Interviewer: The target is an Activator of Hsp90 ATPase homologue 1/2-like C-terminal domain-containing protein from the Rhizobium/Agrobacterium group: MGAKGLGMAFSIRVDKLIQAPISRVYKAFLDEQAVVQWMQRKDFTCQPLHFDGREGGGYRIRFSSTTSDLSYVMIGEFDELVLNERIRYTERMDDPFWTARVETVIQLKPTARGTDLSIVQSGIPDTVSQEGVRLAWDECLRQLACLVEQLTESLHARTR

The starting nanobody is: QVQLVESGGGLVQAGGSLRLSCAASGYISSIVMMGWFRQAPGKEREGVAAMPVRNGEPLYADSVKGRFTISRDKGKNTVYLQMDSLKPEDTATYYCAAWVDDNSGAPRRHWGQGTQVTVSS

Computed backbone of the complex, before any changes:
């Protein structure tokens, strides 16, 4: 039933400089309250049913439309966590026919300006728009940056 | 803005056949898969069959393999469910479903209003 039933798959890469310490960026991927905030989708509420941000843990998150009775559940598993360096997780929709397993690898690198974030997502069925996936990541990463970039400390940053 | 209109439900004796139709309209270029779910009273909605709109194989629930066939009309966004060798346990409201790629990173499943299938013993 996997990707074979849905055709061929593709990968994408998205990069972003986030002007925040690497530990704050790293934690935002593994903290339930942070994840719920930056994973918000337009016209959907985001409700964690389960969240365990440890290696071997995972999540179940319900997204419910604010304008209809549409809802769906995403299921994730944290496969590898390397502190302040890398997060690898696999995600799927709770759906009997849409069975694609999508892997996301997040790489973090400290820089003088903050954190260089690189995301590679693979296993996405070709029937899904590559441009749409980029748009979704762009919006999510904008929200992540807003969450972790604190304005009040900018005057005191000297070496970073 | 995808609309799904089902037809073809009804009452049939066990061992009989029915053919369900679902026509999609609106922003149909964003539909990536179409299929059928069903819900019997007191039970959860369950998947029956699905078919990618472009390349890919039909998919079936184990309970209907060999008896039900999903197909598409040539050149139209209409899917059919041919239901043969019907059993009383196939009695349910059957819902058309469309998986829509709306640029949110994952397809979102949309529903029709449903059509009743009743199989008498």
């Amino acid at each position: 039933m996997g990707a074979k039933g849905l055709g061929m798959a593709f990968s994408i890469r998205v990069d972003k400089l986030i002007q925040a310490p690497i530990s704050r960026v790293y934690k935002a991927f593994l903290d339930e309250q942070a994840v719920v905030q930056w994973m918000q989708r337009k016209d959907f509420t985001c409700q964690p049913l389960h969240f365990d941000g440890r290696e071997g843990g995972g999540y179940r998150i319900r997204f419910s439309s604010t304008t209809s009775d549409l809802s769906y559940v995403m299921i994730g598993e944290f496969d590898e966590l390397v502190l302040n360096e890398r997060i690898r997780y696999t995600e799927r929709m709770d759906d009997p026919f849409w069975t694609a397993r999508v892997e996301t690898v997040i790489q973090l690198k400290p820089t003088a300006r903050g954190t260089d974030l690189s995301i590679v997502q693979s296993g996405i069925p070709d029937t899904v728009s590559q441009e749409g996936v980029r748009l979704a990541w762009d919006e999510c990463l904008r929200q992540l940056a807003c969450l972790v970039e604190q304005l009040t400390e900018s005057l005191h940053a000297r070496t970073r | 803005q995808v609309q799904l209109v089902e037809s073809g439900g009804g009452l049939v004796q066990a061992g009989g056949s029915l053919r369900l139709s679902c026509a999609a309209s609106g922003y149909i270029s964003s539909i990536v898969m179409m299929g059928w779910f069903r819900q019997a009273p007191g039970k959860e909605r369950e998947g029956v069959a699905a078919m990618p709109v472009r390349n890919g194989e039909p998919l079936y629930a184990d309970s209907v393999k060999g008896r039900f066939t999903i197909s598409r009309d040539k050149g139209k966004n209409t899917v059919y469910l041919q239901m043969d060798s019907l059993k009383p346990e196939d009695t349910a409201t059957y819902y058309c479903a469309a998986w829509v790629d709306d640029n949110s990173g994952a397809p979102r499943r949309h529903w029709g209003q449903g059509t009743q299938v009743t199989v008498s013993s």

How does it sit?

Designer: Numbering each chain sequentially, binder Val32, Met33, Phe37, Ala50 and Leu59 gather around a target loop carrying Phe97 and Trp98. In CDR3, Trp99 and Arg109 engage target Asp95, while Asp101 holds target Val128 and Ser129. All structures and outcomes here are computed, not measured.

Interviewer: What does Asp101Asn + Arg108Gly do in CDR3?

Designer: The modelled interaction gets weaker. Asn101 loses aspartate's hydrogen bond to the target's Ser129 backbone, and Gly108 has no side chain to lay against target Phe44 and Tyr72. Either loss could matter.

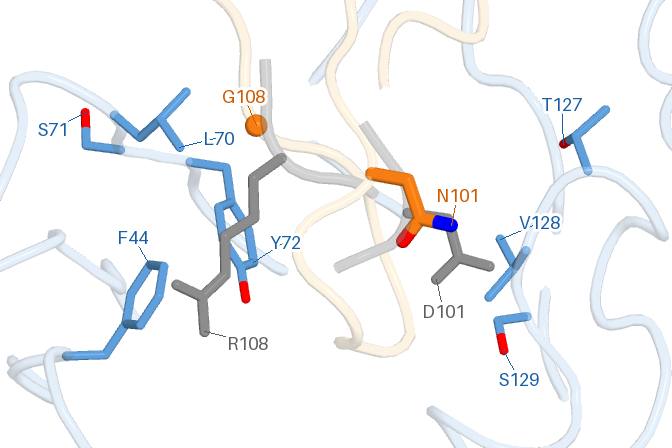
Asp101Asn + Arg108Gly near target Phe44, Tyr72 and Ser129, with old side chains gray, new ones orange and target residues blue. Each close-up shows one of several predicted models, with close polar atoms joined by dashes; the text goes by what most predictions agree on, which may be fewer bonds.

Interviewer: And Asn103Arg + Gly105Thr, in the same loop?

Designer: This mutant is predicted to bind more tightly and becomes the parent. Arg103 keeps its contact with target Gly132, adding a salt bridge to Glu139 and a backbone hydrogen bond to Arg41. Where glycine only grazed the target, Thr105 nestles against its Val102, Ile124 and Val133. Filling that hydrophobic patch plausibly helps, though the two changes share the credit.

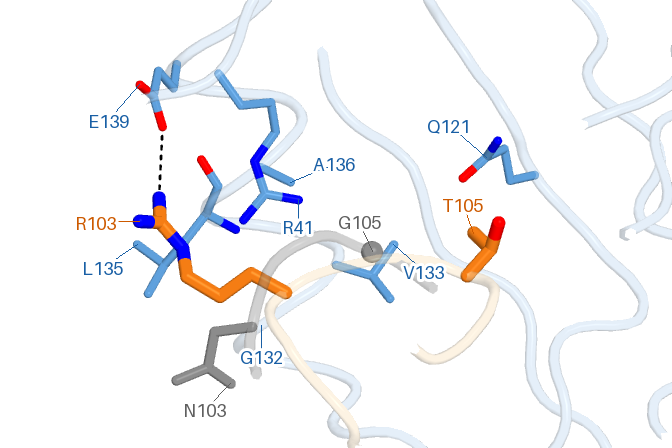
Asn103Arg + Gly105Thr with target Arg41, Val133 and Glu139.

Interviewer: What about Ala106Gly + Pro107Ala next door?

Designer: That is expected to hurt. Gly106 lacks the methyl group that rested on target Met74 and Met93. Ala107 still meets target Trp98, but both changes probably loosen the loop, and binder Thr105 slips off target Val133.

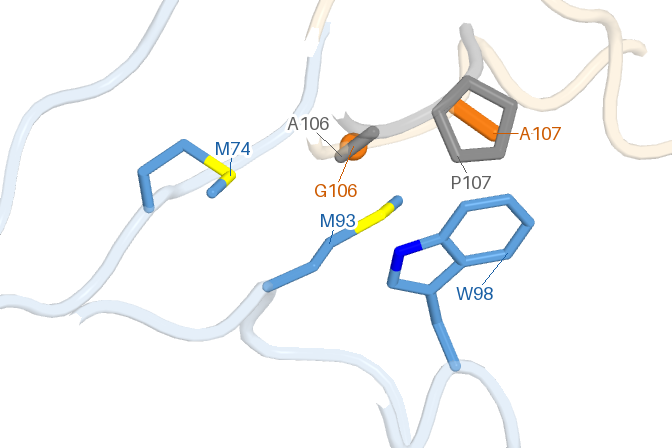
Ala106Gly + Pro107Ala with target Met74, Met93 and Trp98.

Interviewer: How does Ser104Gly + Thr105Phe fare?

Designer: Predicted binding is about the same, so the parent stays. Position 104 hardly contacts the target either way. Phe105 trades target Val102 and Ile124 for Ala136, Trp137 and Cys140, while binder Ala106 leaves both methionines. Gains and losses may cancel.

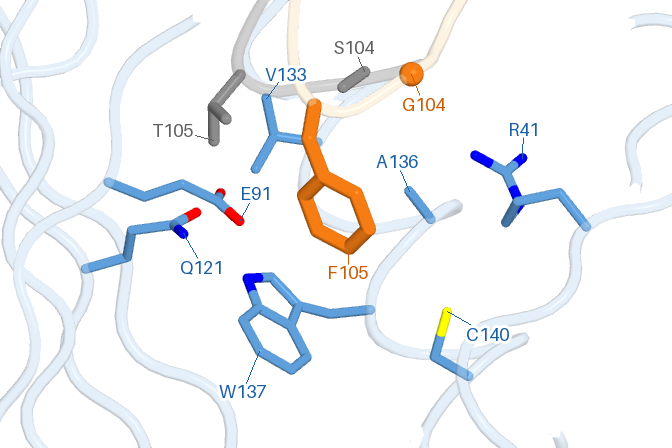
Ser104Gly + Thr105Phe with target Val133, Ala136, Trp137 and Cys140.

Interviewer: Take Trp99Tyr + Arg108Val, also in CDR3.

Designer: The modelled interaction gets stronger, making this the new parent. Tyr99 keeps the hydrogen bond to target Asp95, though it gives up packing against Phe97 and Trp98. Val108 loses a hydrogen bond to target Tyr72 but covers Phe44, Leu70 and Tyr72. It also removes a positive charge near target Arg41, so less repulsion with good hydrophobic packing is a plausible explanation.

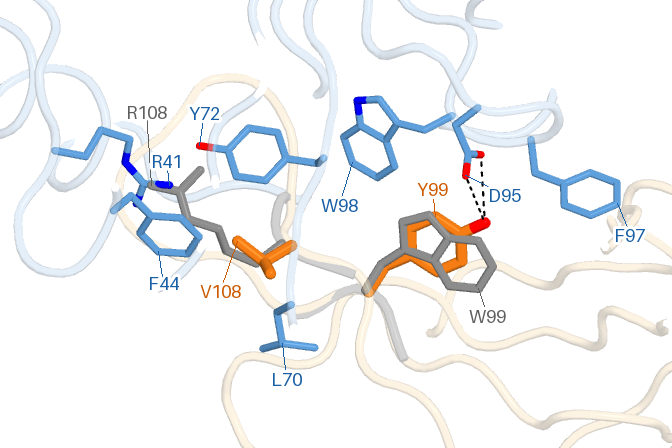
Trp99Tyr + Arg108Val with target Arg41, Phe44, Leu70, Tyr72 and Asp95.

Interviewer: What happens with Ala50Leu + Ser104Asp, in CDR2 and CDR3?

Designer: It is expected to hurt badly, and no reliable binding arrangement emerges. In the parent, Ala50 lies against target Phe97, where leucine may not fit. Ser104 only skims the target, and a charge there could also be costly.

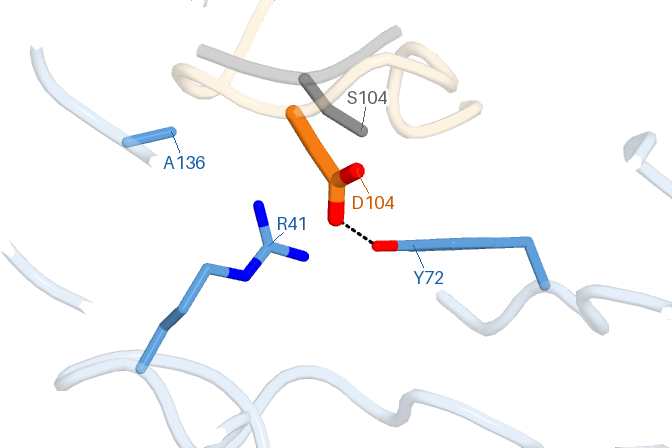
Ser104Asp with target Arg41, Tyr72 and Ala136.

Interviewer: And two CDR3 aromatics, Arg103Tyr + Ser104Tyr?

Designer: The mutant is predicted to bind more weakly. Tyr103 meets target Gly132 as arginine did, and Tyr104 gains packing against target Arg41 and Ala136. Binder Pro107 loses target Met93, but the contacts don't clearly explain the decline.

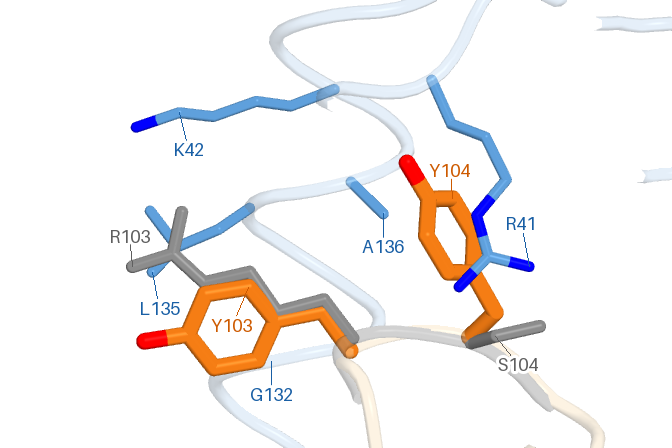
Arg103Tyr + Ser104Tyr with target Arg41, Gly132 and Ala136.

Interviewer: What of Gly56Leu in CDR2 + Arg109Tyr in CDR3?

Designer: The modelled interaction gets much weaker, with no trustworthy placement of the binder. Gly56 merely brushes the target in the parent, whereas Arg109 rests on target Met93 and forms a salt bridge with Asp95. Tyrosine cannot supply that charge, making it the likelier culprit.

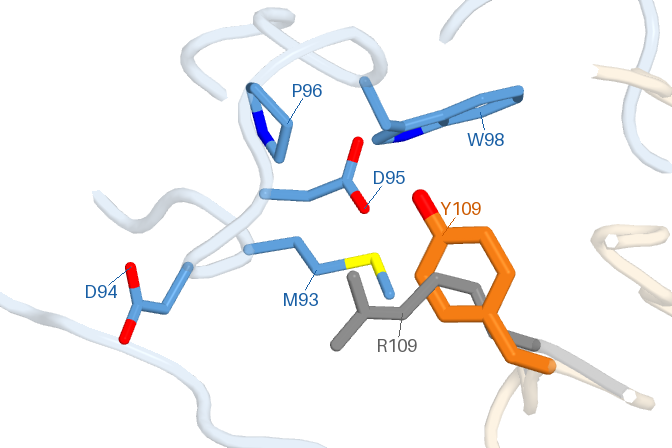
Arg109Tyr laid onto the parent's pose, with target Met93 and Asp95.

Interviewer: How about Pro52Ile + Gly56Arg, both in CDR2?

Designer: Predicted binding hardly moves, and the parent stands. Ile52 makes fuller contact than proline, reaching target Gly5 and Leu6, while Arg56 finds no lasting partner. Binder Arg54 gains a salt bridge to target Asp126, perhaps offset by lost CDR3 packing on target Met93 and Asp95.

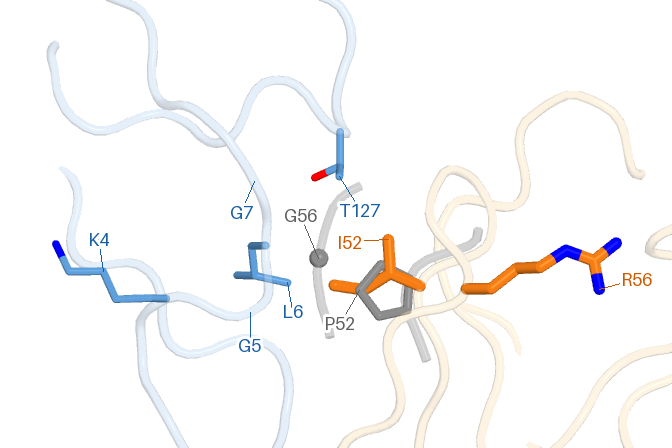
Pro52Ile + Gly56Arg with target Gly5, Leu6 and Gly7.

Interviewer: Back in CDR3, Tyr99Thr + Asp101Tyr?

Designer: This mutant is predicted to bind far more weakly, and its position on the target is uncertain. Threonine is probably too short to reach target Asp95 as Tyr99 does. A bulky ring also replaces the carboxylate that holds the target's Ser129 backbone, so two polar anchors are at risk together.

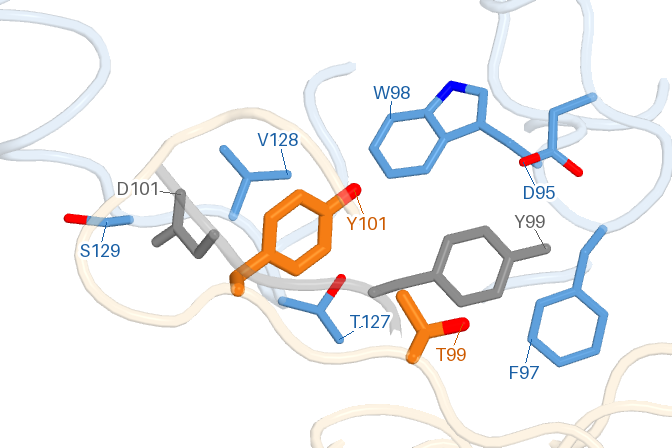
Tyr99Thr + Asp101Tyr with target Asp95, Val128 and Ser129.

Interviewer: What does Ala106Leu + Val108Ile do?

Designer: It is expected to hurt. Leu106 adds target Tyr72 to alanine's two methionine partners, and Ile108 meets the same residues as valine. However, binder Arg109 loses its packing on target Asp95, so the extra bulk may shift the loop.

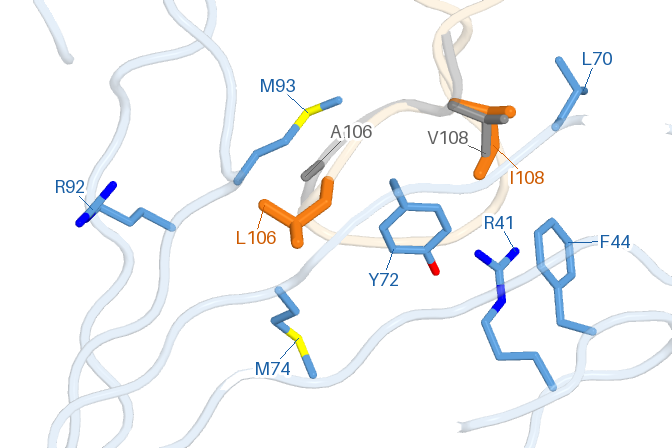
Ala106Leu + Val108Ile with target Phe44, Tyr72, Met74 and Met93.

Interviewer: And Gly56Val + Glu57Ser in CDR2?

Designer: The modelled interaction is essentially unchanged, so neither is kept. Both positions only graze the target near Gly5 in the parent. Val56 stays marginal and Ser57 has no stable contact, suggesting that this edge contributes little.

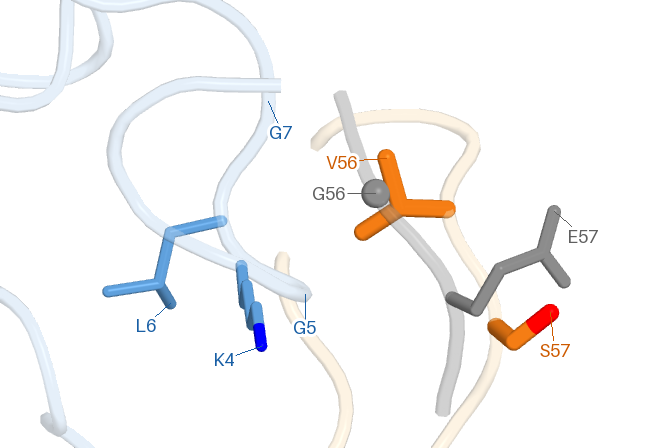
Gly56Val + Glu57Ser with target Lys4, Gly5 and Gly7.

Interviewer: What about Asn55Ser in CDR2 + Asp101Pro in CDR3?

Designer: Weaker binding is predicted. Position 55 is peripheral before and after, but Pro101 loses both the packing on target Val128 and the hydrogen bond to Ser129. Every mutant replacing Asp101 has fallen behind, which suggests it matters, although each carries a second change.

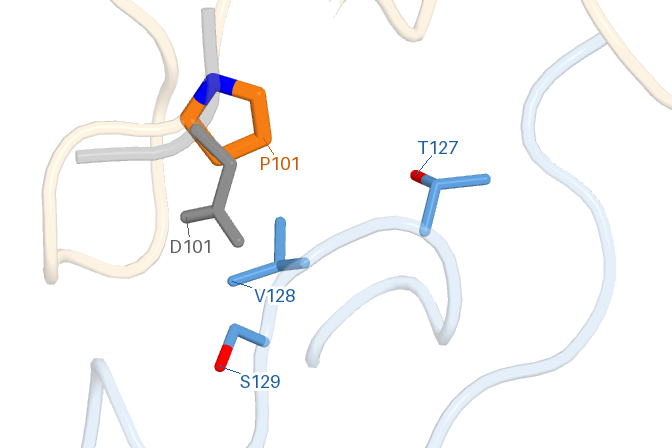
Asp101Pro with target Thr127, Val128 and Ser129.

Interviewer: How does Thr105Pro + Ala106Gln do in CDR3?

Designer: The modelled interaction gets weaker. Pro105 keeps target Val102 and Ile124 but swaps Val133 for Gln121. Gln106 hydrogen-bonds to target Trp98 and the backbones of Glu91 and Ala100, yet loses Met93. Those bonds may not repay the cost of putting a polar group in a hydrophobic spot.

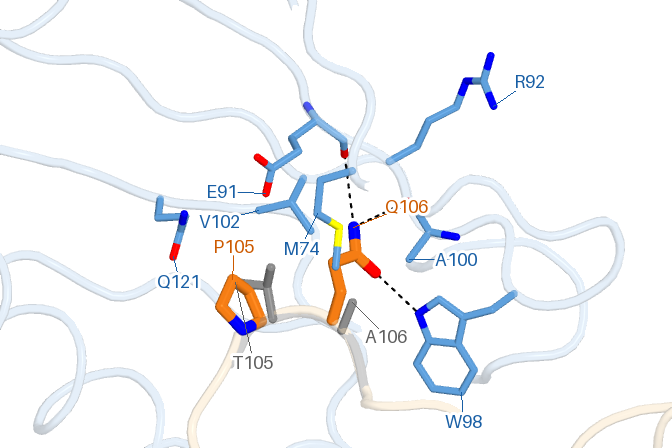
Thr105Pro + Ala106Gln with target Met74, Glu91, Trp98 and Val102.

Interviewer: And Ala50Trp in CDR2 + His110Leu in CDR3?

Designer: That is expected to hurt greatly. Leu110 meets target Leu70 just as histidine did. Trp50 adds target Pro96 to Phe97, but binder Leu59 loses target Phe97 and Gly5, and binder Pro107 loses target Met93. Together with the leucine mutant at 50, this suggests there is little room for bulk.

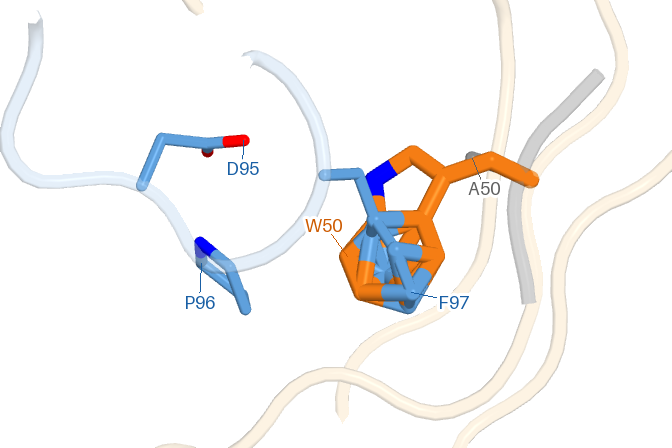
Ala50Trp with target Asp95, Pro96 and Phe97.

Interviewer: Which design comes out best overall?

Designer: The one carrying Trp99Tyr + Asn103Arg + Gly105Thr + Arg108Val. It has a confidently modelled interface and is predicted to bind far more tightly than the start.

Its sequence is: QVQLVESGGGLVQAGGSLRLSCAASGYISSIVMMGWFRQAPGKEREGVAAMPVRNGEPLYADSVKGRFTISRDKGKNTVYLQMDSLKPEDTATYYCAAYVDDRSTAPVRHWGQGTQVTVSS

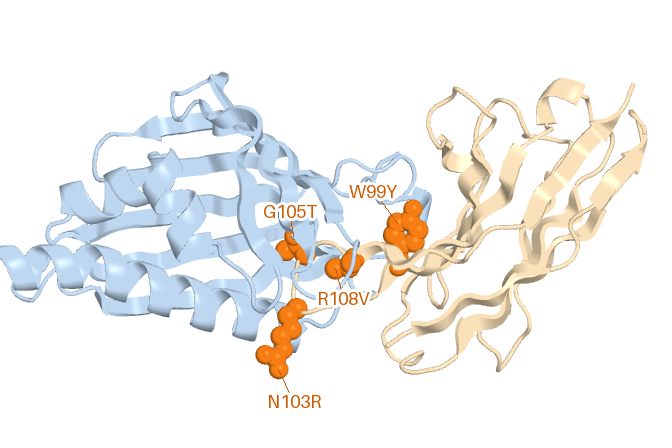
The final complex, with the target pale blue, the binder pale orange and the changed side chains as orange spheres.

Interviewer: So what does this target want from a binder?

Designer: The predictions favor a hydrophobic cradle for target Phe97 and Trp98, made from binder Val32, Met33, Phe37, Leu59 and a small Ala50. They favor polar anchors in CDR3: Tyr99 and Arg109 for target Asp95, Asp101 for the target's Ser129 backbone, and Asp102 for a salt bridge with target Arg41.

Compact side chains suit the stretch from 105 to 108: threonine against target Val102, Ile124 and Val133, alanine against Met74 and Met93, proline against Trp98, and uncharged valine over Phe44 and Tyr72. Binder Arg103 is retained, though its salt bridge does not persist, and position 56 seems tolerant.

Although paired changes leave individual blame uncertain, the predictions argue against bulk at 50, moving away from alanine at 106, positive charge at 108, and giving up Asp101 or Arg109.